Target, a phage gp6-like head-tail connector protein (possibly one domain of it): MPMPTLADLKTHLRIRHGHEDADLQMKLDAAIDNASQFINRPIPWTDEAGDPVDVPNSVRLGILIIAAELYSNREQSVVGTIYTSIPKAENMLHFYRVGLGI
Starting binder, a nanobody of 119 residues: QVQLVESGGGLVQAGGSLRLSCAASGSIDYIVTMGWYRQAPGKQRELVATIDSFGSTYYADSVKGRFTISRDNAKNTVYLQMNSLKPEDTAVYYCRHLIRNGTPVGSYWGQGTQVTVSS

Here is the predicted structure of the unmutated complex.
């Protein structure tokens, strides 16, 4: 049940106002989708009873890192593009990847 | 407001086939998993089959090789093709979706449809 929330993302970014909430939520949703594609499973994934598994803290952090990159790249386009790789997020997510082959 | 509508249940002879359908409507951002559960009289509800948003499927051992779950994303509809039906498959079958709307995740259930398999 501990999906990262909009509040968690705002805390991660040190944002205290509400007037970017719609944009931040869109970026959080994109980050969840991106992380899900990386680990090759839905977030949350389910147990054998079909119930949602609590999202691991590293997966939560990986999602927040991705969302922060989406936010920062928009904010930093004026000075020059930081080709911020997502290896930091990938390092957080890698342990939970499935379907990597036999 | 998410609504699940089931169809396709009924009475069938052993060895026969039925196809269940469950259409989802309402405010749906992301369907994590679609699934079928069943409850026979005097038994606990049990998972029959699931299909997740990545197309990965799970089947209970009792139905493997006989039942096939599939989905039509354009219609937000999940199907259960039930072949080689046995009297022990008699149950109320429930459609269930695990849905993420924003970040909250919830289970949504259909009303149930009776499947009765006679010998």
């Amino acid at each position: 049940m501990p999906m990262p929330t909009l509040a968690d993302l705002k805390t991660h970014l040190r944002i205290r106002h509400g007037h970017e909430d719609a944009d931040l939520q869109m970026k959080l949703d994109a980050a969840i989708d991106n992380a899900s594609q990386f680990i090759n499973r839905p977030i949350p994934w389910t147990d054998e009873a079909g119930d949602p598994v609590d999202v691991p803290n590293s997966v939560r952090l990986g999602i927040l890192i991705i969302a922060a990159e989406l936010y920062s790249n928009r904010e930093q386009s004026v000075v020059g593009t930081i080709y911020t790789s997502i290896p930091k997020a990938e390092n957080m997510l890698h342990f939970y990847r499935v379907g990597l082959g036999i | 407001q998410v609504q699940l509508v089931e169809s396709g249940g009924g009475l069938v002879q052993a060895g026969g086939s039925l196809r269940l359908s469950c259409a989802a409507s309402g405010s749906i951002d992301y369907i994590v998993t679609m699934g079928w559960y069943r409850q026979a009289p005097g038994k606990q509800r049990e998972l029959v089959a699931t299909i997740d948003s990545f197309g990965s499927t799970y089947y209970a051992d009792s139905v493997k090789g006989r039942f096939t779950i599939s989905r039509d994303n354009a219609k937000n509809t999940v199907y259960l093709q039930m072949n080689s039906l046995k009297p022990e498959d008699t149950a109320v079958y429930y459609c269930r979706h695990l849905i993420r709307n924003g970040t909250p995740v919830g289970s949504y259930w259909g009303q149930g449809t009776q499947v009765t398999v006679s010998s």

Proteins of this family help join a phage's DNA-filled head to its tail. The site on the target combined helical residues, from Gln25 to Gln37, with two loop stretches: Met3 to Thr5 near the start of the chain, and Asn40 to Pro52. It offered several prolines, exposed backbone, and the acidic residues Asp29, Asp33, Glu48 and Asp51. The binder met it with its three variable loops (CDR1, CDR2 and CDR3) and a little framework. Residues are numbered sequentially along each chain, not by an antibody scheme. Every structure and binding outcome here was computed from modelled interfaces; none was measured in a laboratory. Each candidate was compared with the parent, meaning the best design up to that point.

The first candidate carried valine in place of Arg96, in CDR3. As for that substitution, the binder was predicted to end up binding far worse, so the parent was kept. In the parent, the Arg96 side chain hydrogen-bonded to the target's Gly50 backbone and formed a salt bridge with Asp51. Valine has neither charge nor hydrogen-bonding groups in its side chain, which probably explains the loss; the model gave it no dependable placement.

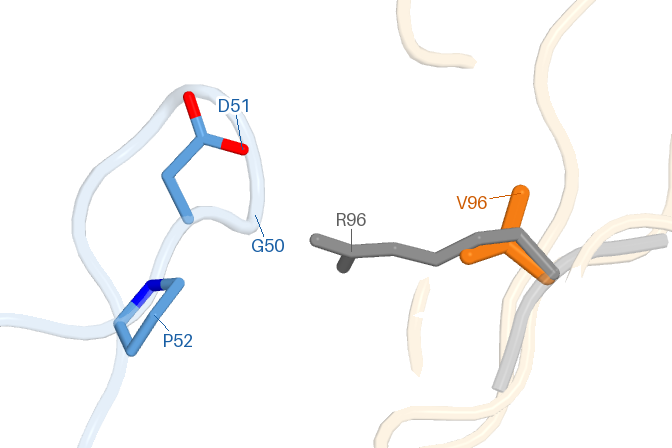
Valine in place of the binder's Arg96, laid onto the earlier design's pose, with the old side chain in gray, the new one in orange and the target's Gly50, Asp51 and Pro52 in blue. In every panel, a dashed line is a polar contact in that particular model; the text counts only contacts that most of the models share.

A change was then made in CDR2: asparagine in place of Tyr58. The predicted outcome for binding was an improvement, and this candidate became the parent. Tyr58 had only grazed the target's Glu48, whereas the Asn58 side chain hydrogen-bonded to that residue's backbone. A compact polar group appears to suit this spot better than a large aromatic ring.

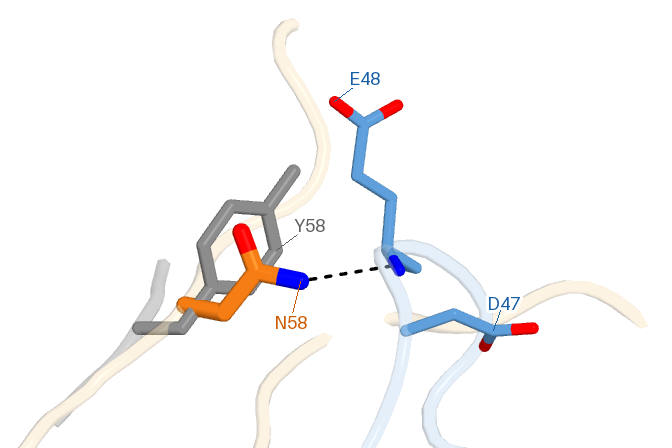
Asparagine in place of the binder's Tyr58, beside the target's Asp47 and Glu48.

The following candidate combined three substitutions: lysine in place of Tyr30 (CDR1), tryptophan in place of Asn58 (CDR2) and lysine in place of Gly102 (CDR3). Under this set, binding to the target was predicted to be far worse, and the parent stayed. Asn58 had supplied the hydrogen bond to Glu48, while Tyr30 lay lightly against Ser36 and Pro42, and Gly102 near Asp29. None of the three new side chains could be placed reliably. Tryptophan's bulk may have been a poor match beside Glu48, but the substitutions were not separated.

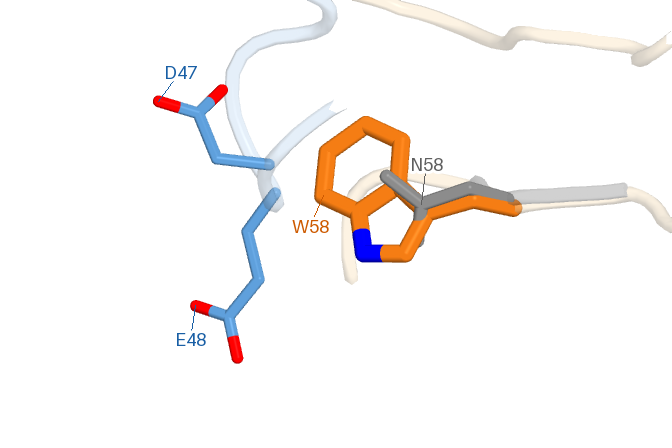
Tryptophan in place of the binder's Asn58, laid onto the earlier design's pose, near the target's Asp47 and Glu48.

Once isoleucine was introduced in place of Leu98, in CDR3, the binder became a tighter one by prediction, and the candidate became the parent. Both side chains packed against the target's Pro52. They are equally greasy and similar in size, differing mainly in where they branch, so the listed contacts do not explain the gain.

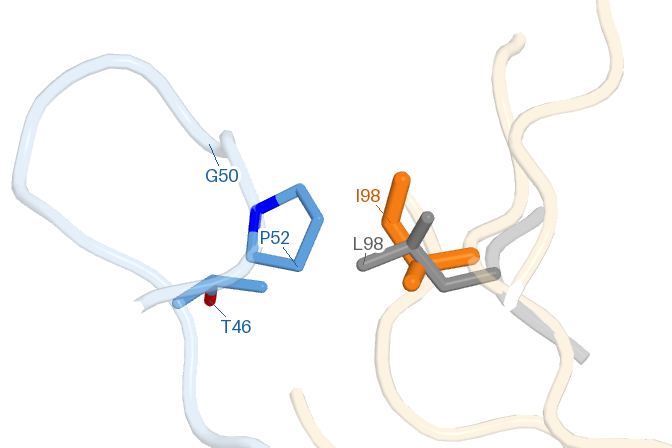
Isoleucine in place of the binder's Leu98, with the target's Thr46, Gly50 and Pro52.

The next candidate had lysine in place of Asp52, in CDR2. On this prediction, the substitution would make binding far weaker, and the parent was retained. Asp52 had packed against the target's Pro42; lysine had no trustworthy position there. Lysine is longer and reverses the charge, and its extra length may have been hard to fit beside the proline.

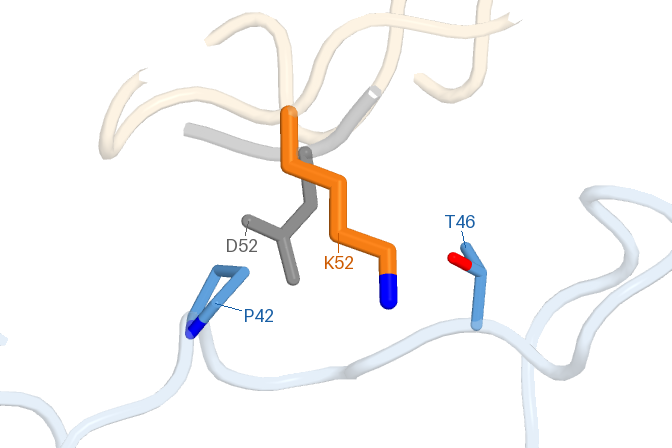
Lysine in place of the binder's Asp52, near the target's Pro42 and Thr46.

Another candidate placed tyrosine in place of Arg100, in CDR3. As for this substitution, the binder was predicted to end up binding worse, though not drastically so, and the parent remained. Arg100 had formed a salt bridge with Asp33 and hydrogen-bonded to the Ile43 backbone. Tyr100 packed on Met3, Asp29 and Ile32 and hydrogen-bonded to Asp29, while the binder's Val32 lost its packing on Pro44. The new contacts were real gains in the model, but they evidently did not make up for the lost charge pairing and the other changes.

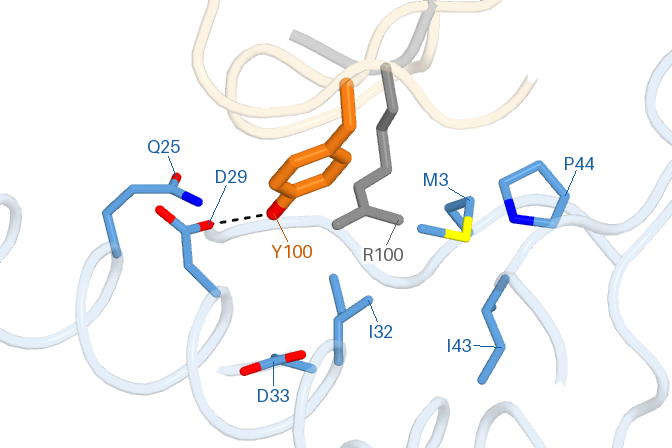
Tyrosine in place of the binder's Arg100, among the target's Met3, Gln25, Asp29, Ile32, Asp33, Ile43 and Pro44.

A change was made at Arg96 once more, this time to isoleucine. The predicted outcome for binding was a steep decline, leaving the parent unchanged. The parent's hydrogen bond to Gly50 and salt bridge with Asp51 both depended on the arginine side chain. Isoleucine is bulkier than valine but just as uncharged, so extra greasy surface was probably no substitute for charge.

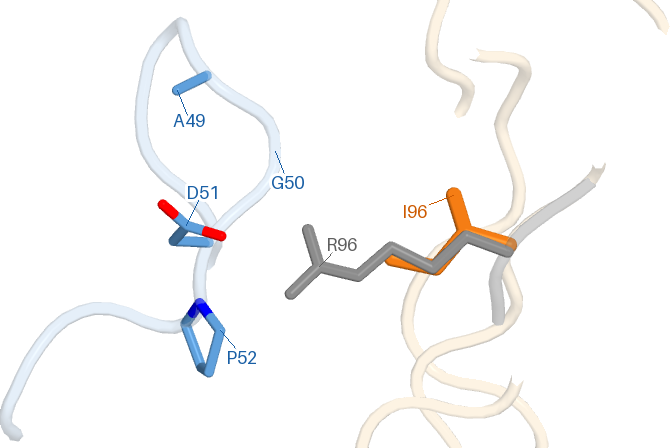
Isoleucine in place of the binder's Arg96, laid onto the earlier design's pose, with the target's Ala49, Gly50, Asp51 and Pro52.

Three neighbouring CDR3 substitutions came next: serine in place of Gly102, serine in place of Thr103 and arginine in place of Pro104. Under this trio, binding to the target was predicted to be better, and the candidate became the parent. Ser103 hydrogen-bonded to the Pro4 backbone and packed on Thr5, where Thr103 had made only loose contacts. Ser102 lay lightly near Gln25, Asp29 and Ile32; Arg104, like Pro104 before it, had no lasting contact. The new bond at 103 is a plausible contributor, but the three were never tested apart.

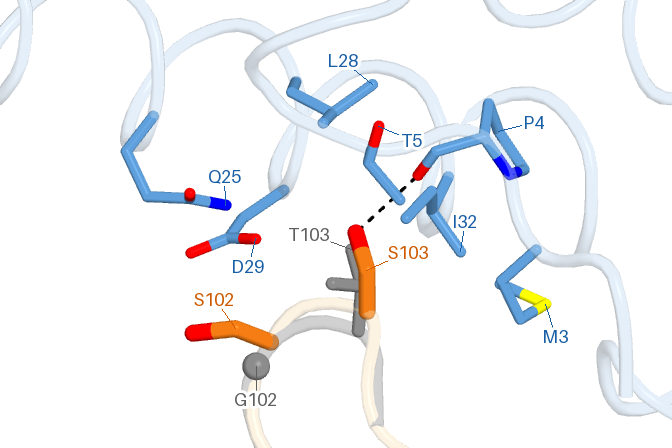
Serines in place of the binder's Gly102 and Thr103, near the target's Met3, Pro4, Thr5, Gln25, Leu28, Asp29 and Ile32.

The candidate after that held tyrosine in place of Thr50 and valine in place of Phe54, both in CDR2, with histidine in place of Arg100 in CDR3. Once these were introduced, the binder became a far weaker one by prediction, and the parent was kept. Phe54 had packed across Gln37, Asn40, Arg41 and Pro42, Arg100 had paired with Asp33, and Thr50 had touched Gly50 lightly. No replacement settled convincingly. Valine offers much less surface than phenylalanine, one possible cause among three.

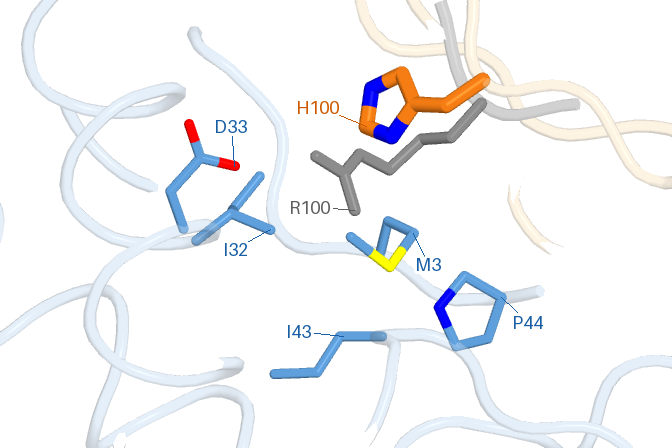
Histidine in place of the binder's Arg100, laid onto the earlier design's pose, with the target's Met3, Ile32, Asp33, Ile43 and Pro44.

A further candidate brought together valine in place of Thr33 (CDR1), tyrosine in place of Asp52 (CDR2) and phenylalanine in place of Ser102 (CDR3). On this prediction, the set would make binding far weaker, so the parent stood. Thr33 had hydrogen-bonded to the target's Thr46, Asp52 had packed on Pro42, and Ser102 had made light contacts. The new side chains had no reliable placement. Valine's side chain cannot hydrogen-bond, which may have contributed, though no single substitution can be blamed.

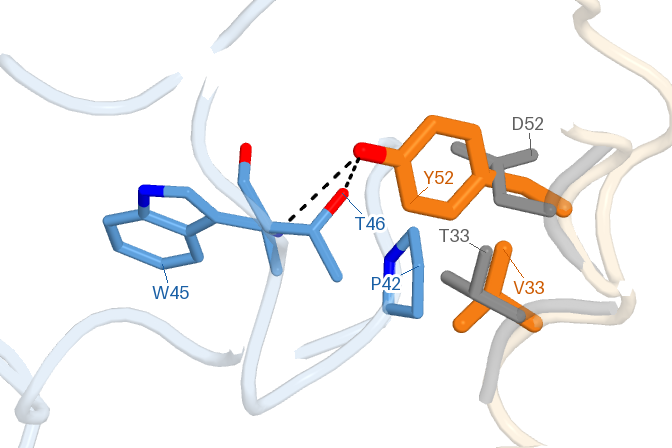
Tyrosine in place of the binder's Asp52 and valine in place of Thr33, near the target's Pro42, Trp45 and Thr46.

Isoleucine in place of Thr33, arginine in place of Phe54 and threonine in place of Ser102 were then combined. As for this set, the binder was predicted to end up binding far worse, and the parent was unchanged. Again the model could not fix the new side chains in place. The parent's Phe54 had covered Gln37, Asn40, Arg41 and Pro42; arginine is long but charged and not aromatic, and it would sit near the target's own Arg41. That repulsion is one possible cause, not an isolated one.

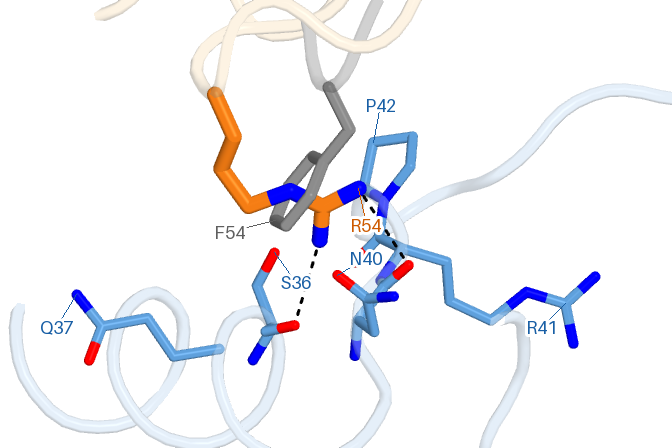
Arginine in place of the binder's Phe54, facing the target's Ser36, Gln37, Asn40, Arg41 and Pro42.

The next set comprised leucine in place of Tyr30 (CDR1), leucine in place of Phe54 (CDR2) and histidine in place of Ile98 (CDR3). The predicted outcome for binding was a large decline, and the parent remained. Leu54 kept its packing on Asn40 and Arg41 but not on Gln37 or Pro42, and Leu30 found no stable partner. His98 still packed on Pro52 and hydrogen-bonded to the Gly50 backbone, as Tyr37 now did. Meanwhile, the hydrogen bonds from Thr33 to Thr46, Asn58 to Glu48 and Arg96 to Gly50 disappeared. The gains probably did not offset this wider loss.

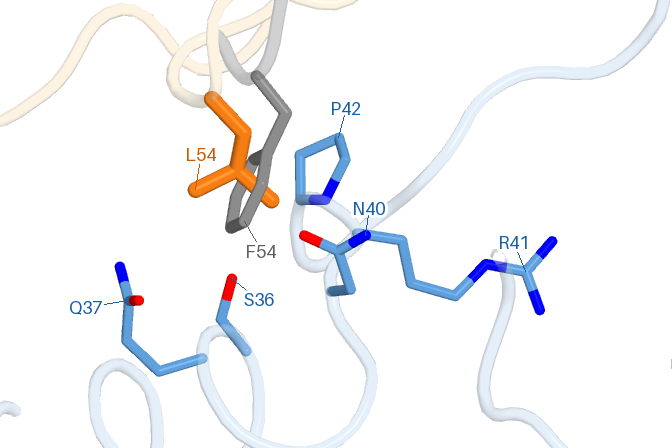
Leucine in place of the binder's Phe54, against the target's Ser36, Gln37, Asn40, Arg41 and Pro42.

One candidate carried histidine in place of Arg96. Under this substitution, binding to the target was predicted to be far worse, and the parent was kept. Histidine can hydrogen-bond, but it is shorter than arginine and mostly uncharged at neutral pH. It was therefore probably a weak stand-in for the partner of Asp51, and the model did not position it with confidence.

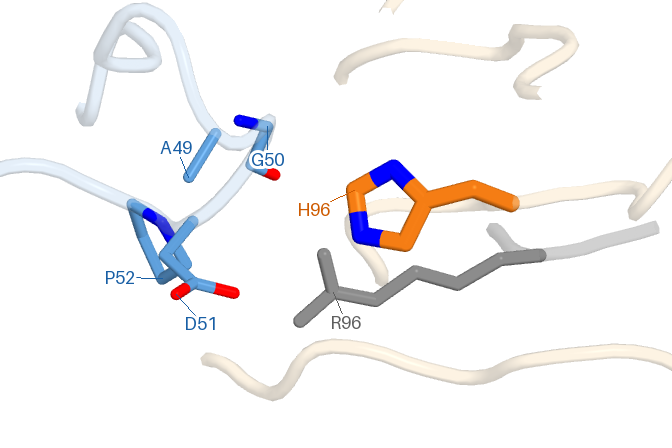
Histidine in place of the binder's Arg96, with the target's Ala49, Gly50, Asp51 and Pro52.

In CDR1, tyrosine was placed at position 32 instead of Val32. Once it was introduced, the binder became a much weaker one by prediction, and the parent stayed. Val32 had packed on Pro42 and Pro44; Tyr32 only skimmed Pro42. Nearby, Tyr30 gained a hydrogen bond to Asp33, and Ile31 packed on Asp33 and Pro42. However, hydrogen bonds from Thr33 to Thr46, Tyr37 to Ala49 and Asn58 to Glu48 were lost. Tyrosine's greater size may have shifted the loop's fit.

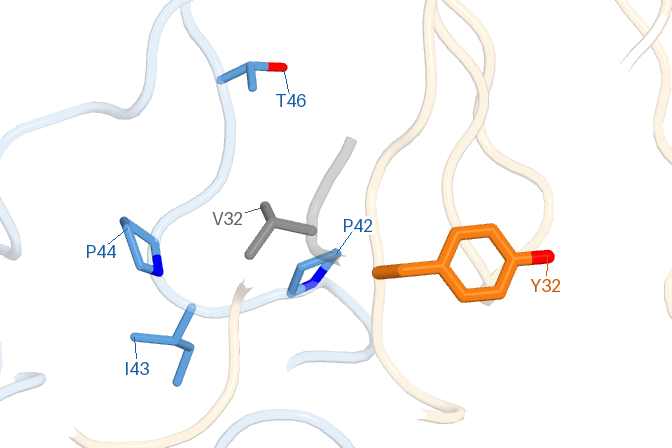
Tyrosine in place of the binder's Val32, near the target's Pro42, Ile43, Pro44 and Thr46.

Another combination put isoleucine in place of Phe54 (CDR2), tyrosine in place of Ser102 and tryptophan in place of Ser103 (both CDR3). On this prediction, the three would make binding far weaker, and the parent was retained. Ile54 kept only Asn40 and Arg41 of Phe54's partners. Tyr102 packed on Gln25, Arg100 gained packing on Met3, and Trp103 still packed on Thr5 but lost the hydrogen bond to Pro4. Thr33 also lost its bond to Thr46. The added aromatic surface evidently did not compensate, though the separate effects are unknown.

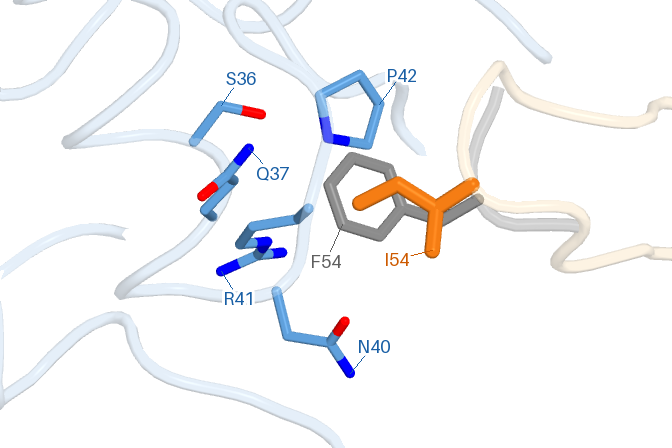
Isoleucine in place of the binder's Phe54, beside the target's Ser36, Gln37, Asn40, Arg41 and Pro42.

Asparagine was also tried in place of Arg96. As for this substitution, the binder was predicted to end up binding far worse, and the parent was unchanged. Asparagine is polar and can hydrogen-bond, yet it is short and carries no charge, so it could not reproduce the salt bridge with Asp51. Its modelled position was uncertain.

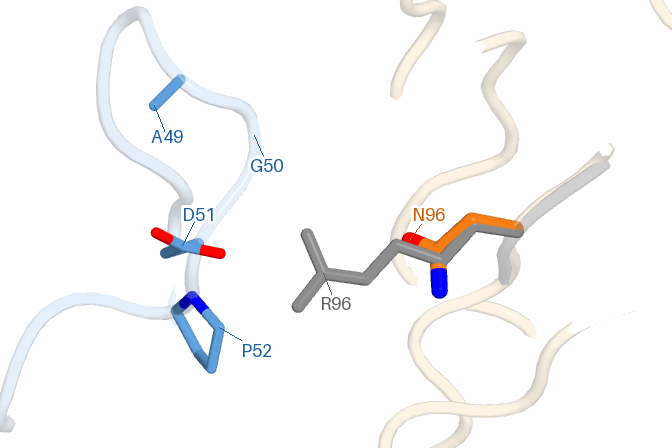
Asparagine in place of the binder's Arg96, laid onto the earlier design's pose, with the target's Ala49, Gly50, Asp51 and Pro52.

The best design overall was therefore the parent carrying Asn58, Ile98, Ser102, Ser103 and Arg104, predicted to bind far better than the starting nanobody: QVQLVESGGGLVQAGGSLRLSCAASGSIDYIVTMGWYRQAPGKQRELVATIDSFGSTNYADSVKGRFTISRDNAKNTVYLQMNSLKPEDTAVYYCRHIIRNSSRVGSYWGQGTQVTVSS

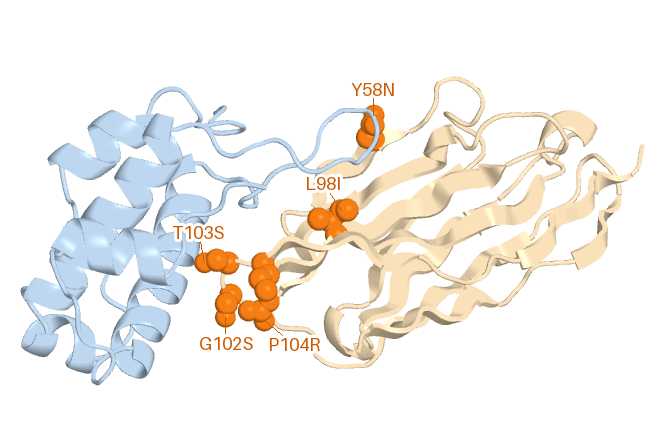
The whole final complex, with the target in pale blue, the binder in pale orange and the side chains that differ from the start as orange spheres.

Taken together, the predictions favored a binder that matched this target's acidic residues and exposed backbone with well-placed polar groups, and its prolines with close packing. The clearest case was position 96: arginine reached both Gly50 and Asp51, and valine, isoleucine, histidine and asparagine were each far worse on their own. Arginine was also favored at position 100, facing Asp33 and Ile43; tyrosine alone was worse, while histidine was tested only in company.

Around Pro42 and Pro44, the predictions favored a small greasy residue at 32, where tyrosine alone did badly, and aspartate at 52, where lysine alone did badly. Phenylalanine at 54 gave the broadest packing, across Gln37 to Pro42. Valine, arginine, leucine and isoleucine there all appeared in failing sets, which is suggestive but not proof.

Asparagine at 58 earned its place alone by bonding to the Glu48 backbone, and isoleucine at 98 did so against Pro52 for reasons the contacts leave open. Threonine at 33, bonding to Thr46, looked worth keeping, although its replacements were never isolated. Serines at 102 and 103 arrived together with Arg104, so their shares of the gain are unknown; larger residues at 102 and 103 appeared only in sets that failed. What to avoid, on these predictions, is giving up the charge at 96 or 100, crowding position 32 or 52 with a longer side chain, or counting new contacts as a gain without checking which established ones they displace.